The starting design is a nanobody with no confidently predicted pose on its target, a nuclear transport factor 2 family protein from Streptomyces. All structures and binding effects described here are computed, and none has been measured.

Target sequence: MATADRFRAAVDNRDLAALDDLFTDDIRFYSPVKFAPFEGKPLVLGLFGVLLRTFEDFRYIGEYTGAAQTSGDGASAPSAVLLFRARAGGRDIHGIDLLHFDDDGRIKEFTVMVRPQSAVQALGEAVRSGLVADGLLPASADR

Starting nanobody: QVQLQESGGGLVQPGGSLRLSCAASGTTIRYNNMGWYRQAPGKERELVASILLYDFTIYAESVEGRFTISRDNVKNTLYLQMNSLKPEDTAMYYCRDLLYQSWGQGTQVTVSS

Modelled complex:
């Protein structure tokens, strides 16, 4: 089963153990609201614990595959773009997940892009609240 | 349906220790992010400690070095070992499944001489 199919199944089942198997130890996650990535598997899995409970009516609607340069070191890597639809914070979301794979087919970079601007803002607020609640972000962090 | 039941609270003198337990059903804590929270009278509920996959742990500054979060995957039970207890640790303590956002009913900890 291709990694993107396994990833979709893990998301559908809220299966953090499956995501753990799919991610590299040094995975980078690029959110739609901050330029700097979340780095390392434990923090990224903590973030997915928030994401999986924040999105409502989440479904993938398409996939493109290819190769693209990574955001980290710029090396060309096999990649996939997964198109998704969801709701968060009372807003409809159009989004994409850009995945870069390592040589073993595990996800080493995960980049989320979302439209429109009001949905990005609502998603950012909901995710920030979840990160604070779980201890992954301090309550006093500035916006 | 996730059900969480806390136990182990009580009255203890300053400097003492307690171990809180949270028995879980309807979820497998081995693969979930879990947490302990507390609420003191007149204050908002606050995070005490979280435990993520690979037993990656996060502690509030006020308890770091004194409290230890852990879990027993065979018993499906979450723990909070509280050492060097202070009067300001007095609160109702709650267990939480962070993925499904379920709460237990809480167990009272009172630190008083």
């Amino acid at each position: 089963m291709a990694t993107a199919d396994r990833f979709r199944a893990a998301v559908d089942n809220r299966d953090l153990a499956a995501l753990d198997d799919l991610f590299t130890d040094d995975i980078r996650f690029y959110s739609p609201v901050k330029f700097a990535p979340f780095e390392g598997k434990p923090l990224v899995l903590g973030l997915f614990g928030v994401l999986l409970r924040t999105f409502e009516d989440f479904r993938y609607i398409g996939e493109y595959t290819g190769a693209a340069q990574t955001s980290g070191d710029g090396a060309s890597a096999p990649s996939a773009v997964l198109l998704f639809r969801a709701r968060a914070g009372g807003r409809d979301i159009h989004g994409i997940d850009l995945l870069h794979f390592d040589d073993d087919g595990r996800i080493k970079e995960f980049t989320v892009m979302v439209r429109p601007q009001s949905a990005v803002q609502a998603l950012g607020e909901a995710v920030r609240s979840g990160l604070v609640a779980d201890g992954l972000l301090p309550a006093s962090a500035d916006r | 349906q996730v059900q969480l039941q806390e136990s182990g609270g009580g009255l203890v003198q300053p400097g003492g220790s307690l171990r809180l337990s949270c028995a879980a059903s309807g979820t497998t804590i081995r693969y979930n992010n879990m947490g302990w929270y507390r609420q003191a009278p007149g204050k908002e509920r606050e995070l005490v400690a979280s435990i993520l996959l690979y037993d990656f742990t996060i502690y509030a500054e006020s308890v770091e070095g004194r409290f230890t979060i852990s879990r027993d995957n065979v018993k499906n039970t979450l723990y909070l070992q509280m050492n060097s207890l202070k009067p300001e640790d007095t609160a109702m303590y709650y267990c939480r499944d962070l993925l499904y956002q379920s709460w237990g009913q809480g167990t009272q900890v009172t630190v008083s001489s």

Residues are numbered sequentially along each chain, without an antibody numbering scheme. Each mutant is built on, and compared with, the current lead, which at first is the starting design.

What happens when the nanobody takes S50Y and Y54F in CDR2? The pair is predicted to destabilize the complex and is dropped. One mutation adds a ring and the other removes a hydroxyl, but with no reliable pose before or after, contacts cannot explain the result.

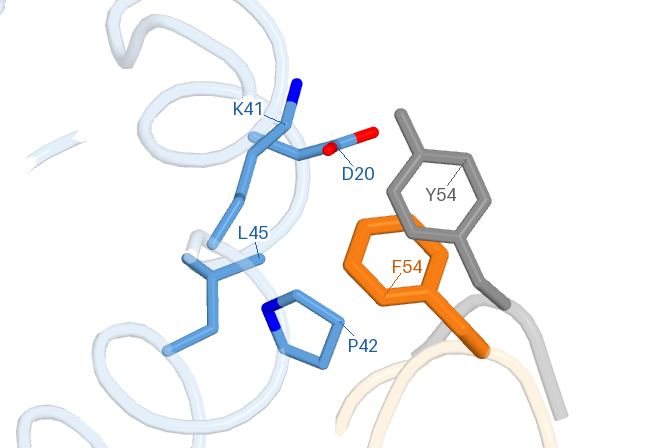
Nanobody Y54F near target D20, K41, P42 and L45, with the old side chain gray, the new one orange and target residues blue, as in all the close-ups. Each close-up shows one of several predicted models, with close polar atoms joined by dashes; only those that persist from model to model count as bonds in the text.

How does F56N in CDR2 fare alongside Y100K in CDR3? This mutant is predicted to destabilize the complex, so the lead stands. Two aromatic side chains become polar, and the pose stays too uncertain to blame either.

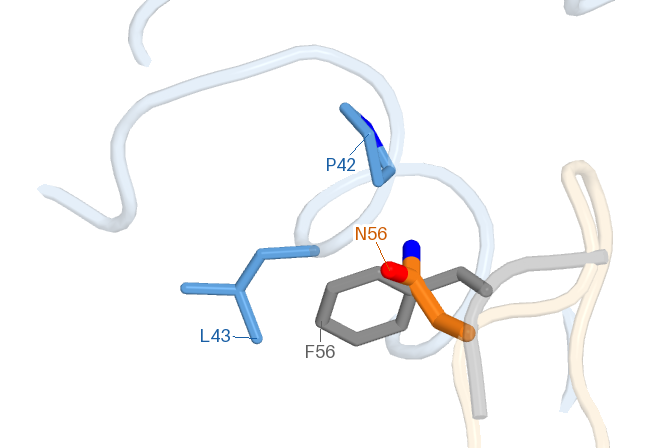
Nanobody F56N with target P42 and L43.

What about L98K with Q101Y, both in CDR3? They are predicted to destabilize the complex and are set aside. The loop gains a positive charge and a ring, but there is still no dependable pose to interpret.

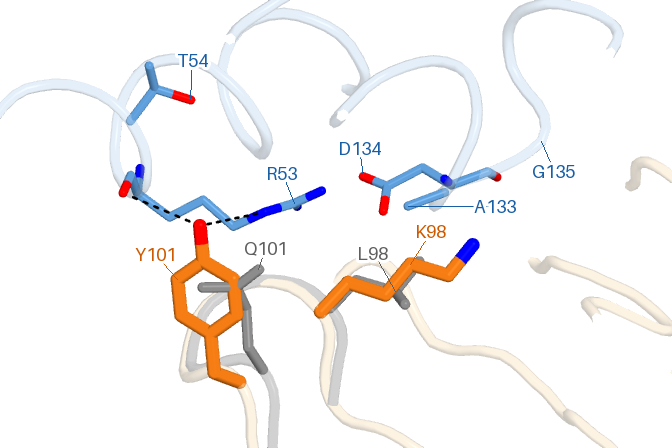
Nanobody L98K and Q101Y with target R53, T54, A133, D134 and G135.

Does L52I in CDR2 make a difference? It is predicted to stabilize the complex and becomes the current lead. A credible pose emerges, with nanobody I52 resting on target L45 and G46. Isoleucine branches closer to the backbone than leucine does, a shape that may suit the helix surface left open by glycine.

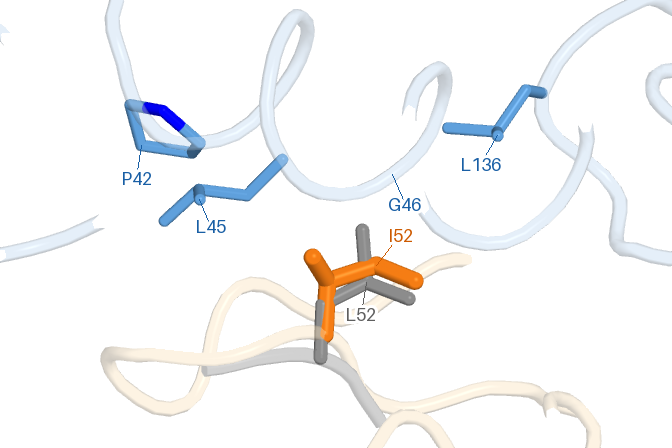
Nanobody L52I with target P42, L45, G46 and L136.

What does Y31S do in CDR1? The model predicts that it stabilizes the complex, and it is kept. The tyrosine lay against target A17, whereas serine only grazes L16 and A17. Lighter contact does not itself explain a gain, though the ring may have crowded this edge.

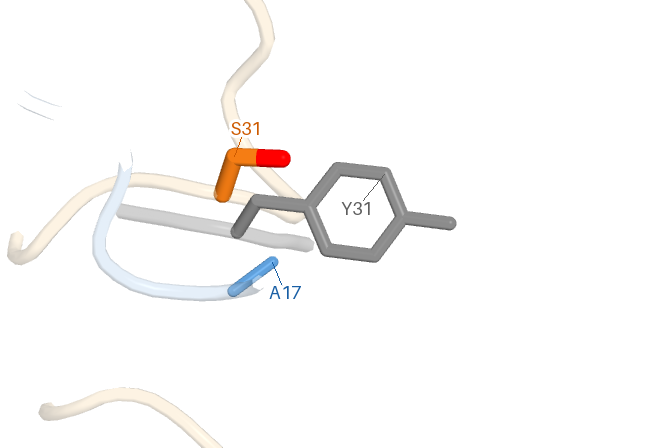
Nanobody Y31S with target A17.

What follows from L98H in CDR3? This mutation is predicted to stabilize the complex and joins the lead. Histidine retains leucine's backbone hydrogen bond to target R53 and its packing on D134, and adds a hydrogen bond to D134. Elsewhere, nanobody R96 forms a salt bridge with D134, and nanobody N33 bonds to the backbone of target L45. A polar ring plausibly suits the aspartate better than a hydrocarbon does.

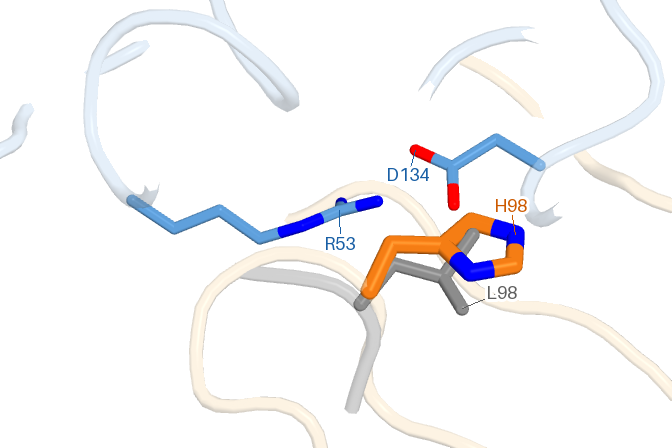
Nanobody L98H with target R53 and D134.

How does the complex respond to F56W in CDR2? The mutation is predicted to destabilize it, so phenylalanine stays. That ring sits on target P42, while tryptophan also reaches L43 and L136. The extra contacts do not account for the loss, although fitting in the larger ring may carry a cost.

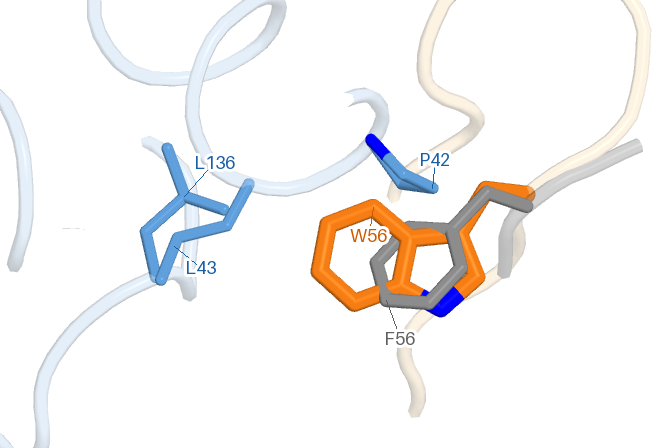
Nanobody F56W with target P42, L43 and L136.

What is the effect of I52A in CDR2? It is predicted to destabilize the complex greatly and is discarded. Isoleucine covered target L45 and G46, and with alanine the pose becomes uncertain. Since leucine also did less well, this position seems to need both hydrophobic bulk and a particular shape.

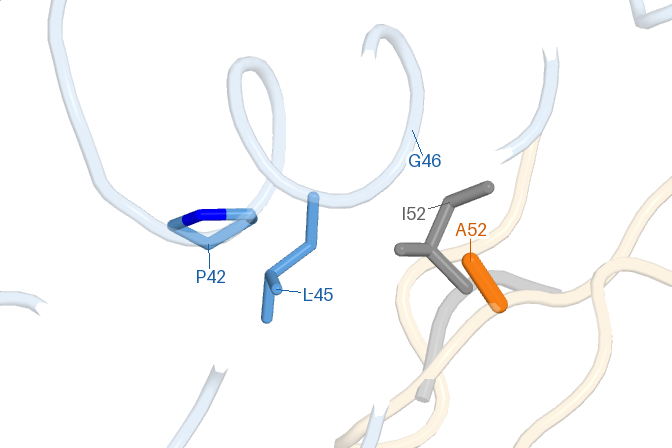
Nanobody I52A with target P42, L45 and G46.

And S50R, in the same loop? It is predicted to destabilize the complex severely, leaving the lead unchanged. Serine made a hydrogen bond to the backbone of target D134, while the arginine mutant has no reliable pose. A long side chain probably cannot fit so near the target's backbone, even with an acidic residue close by.

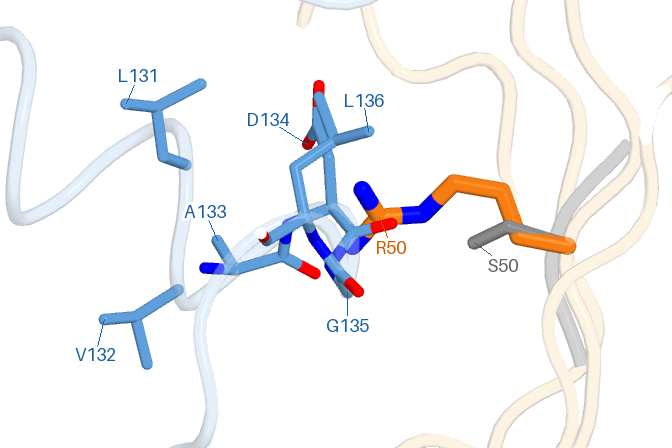
Nanobody S50R, laid onto the earlier design's pose, with target L131, V132, A133, D134, G135 and L136.

Where do N33L in CDR1 and Y100H in CDR3 take the design? Together they are predicted to destabilize the complex sharply, and neither is kept. Nanobody N33 bonded to the backbone of target L45, and Y100 only brushed target R14. Now the pose is uncertain. Leucine's side chain cannot hydrogen bond, making it the likelier cause, but neither mutation is tested alone.

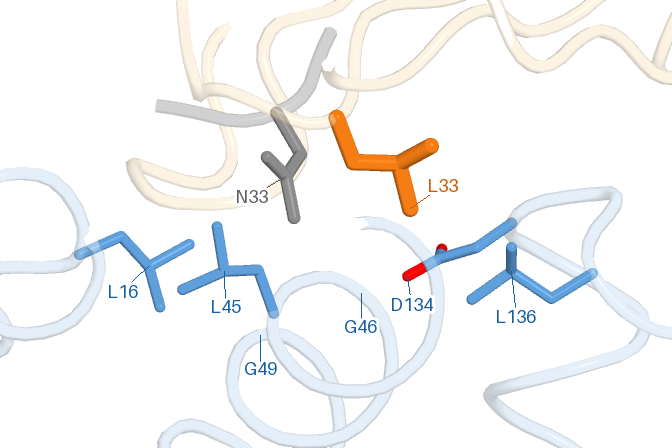
Nanobody N33L with target L16, L45, G46, G49, D134 and L136.

What does Q101E do in CDR3? It is predicted to stabilize the complex and is carried forward. Glutamine already lay against target R53, and glutamate keeps that contact while adding a salt bridge. Supplying the opposite charge with little change in shape is the likely benefit. Nanobody S31 also settles onto target A17, and nanobody L53 onto target D20.

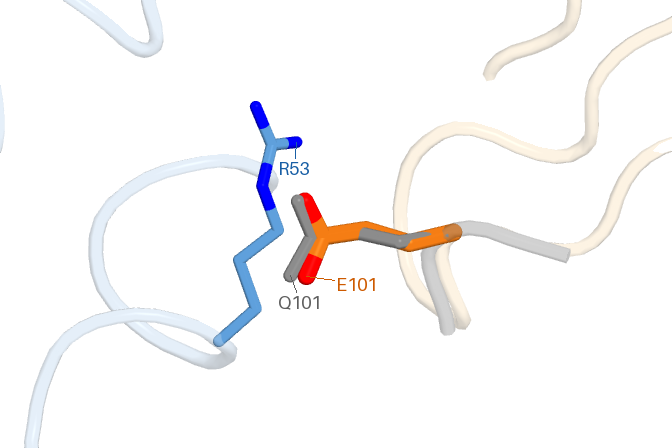
Nanobody Q101E with target R53.

How do Y54N in CDR2 and Y100S in CDR3 fare? The pair is predicted to stabilize the complex, and both enter the lead. Nanobody Y54 only skimmed target A17 and D20, whereas asparagine hydrogen bonds to D20. Serine at 100 gives up a faint contact with target R14 and finds no lasting partner, and nanobody S31 loses its packing on A17. The new bond could explain the gain, but the two mutations cannot be credited separately.

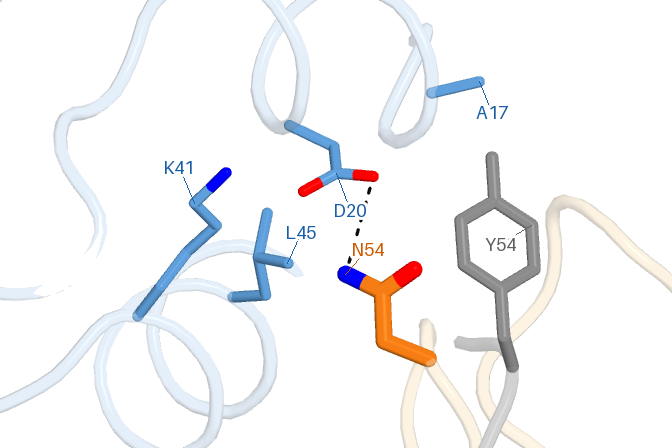
Nanobody Y54N with target A17, D20, K41 and L45.

What comes of I58F in CDR2? The prediction is that it strongly destabilizes the complex, so isoleucine remains. That side chain lies against both G135 and L136 in a target loop, while phenylalanine reaches only L136. A rigid, flat ring may follow the loop less closely.

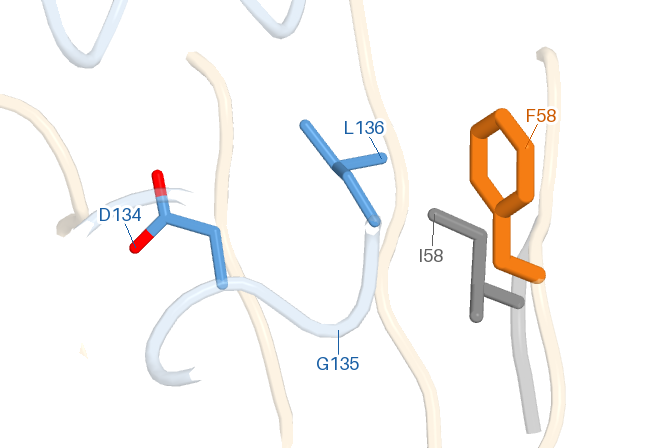
Nanobody I58F with target D134, G135 and L136.

What if S31A in CDR1 is combined with F56M in CDR2? Predicted stability is essentially unchanged, and the current lead is retained. Alanine grazes target L16 and A17 as serine did, and methionine takes over the contact with target P42. Both look like tolerated replacements, although opposing effects could be cancelling.

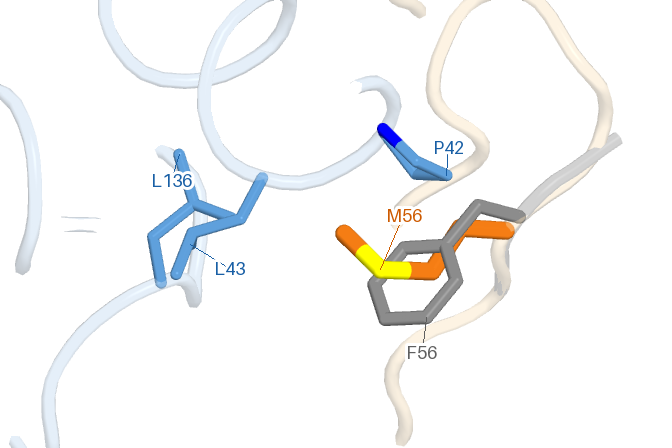
Nanobody F56M with target P42, L43 and L136.

What is the result of R96L in CDR3? It is predicted to destabilize the complex and is not adopted. Arginine formed a salt bridge with target D134 while sitting near the like charge of target R53. Leucine makes no persistent contact. Nanobody H98 regains a hydrogen bond to D134, and L99 gains a backbone hydrogen bond to target R14, but these and the relief from repulsion apparently do not repay the lost bridge.

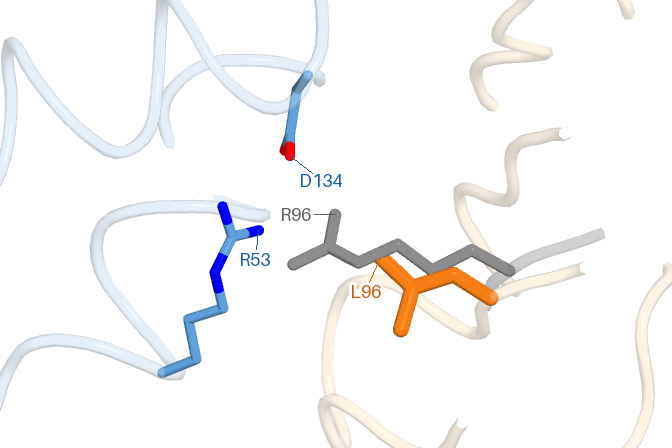
Nanobody R96L with target R53 and D134.

The best design overall carries Y31S, L52I, Y54N, L98H, Y100S and Q101E. It is predicted to form a far more stable complex than the starting nanobody, with a confidently modelled interface.

Final nanobody: QVQLQESGGGLVQPGGSLRLSCAASGTTIRSNNMGWYRQAPGKERELVASIILNDFTIYAESVEGRFTISRDNVKNTLYLQMNSLKPEDTAMYYCRDHLSESWGQGTQVTVSS

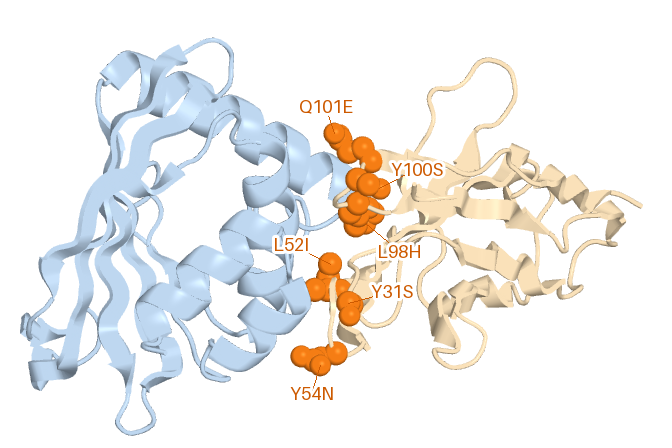
The whole final complex, with the target pale blue, the nanobody pale orange and the side chains that differ from the start as orange spheres.

For this target, the predictions favor closely fitted hydrophobic side chains in CDR2: I52 on target L45 and G46, I58 on target G135 and L136, and phenylalanine or perhaps methionine at 56 on target P42. Nanobody L53, which covers target L16, A17 and L45, and L99, on target R14 and L52, extend the packing, though neither is varied.

Around this core, the predictions favor polar partners. Nanobody E101 pairs with target R53 and R96 with target D134, while H98 contacts both. Nanobody N54 bonds to target D20, and nanobody N33, S50 and framework Y37 bond to the target backbone at L45, D134 and A133, respectively. A small side chain suffices at nanobody position 31 and apparently at 100. The changes to avoid are added bulk at 50, 56 or 58, leucine or alanine at 52, loss of the arginine at 96 and, less certainly, a nonpolar residue at 33.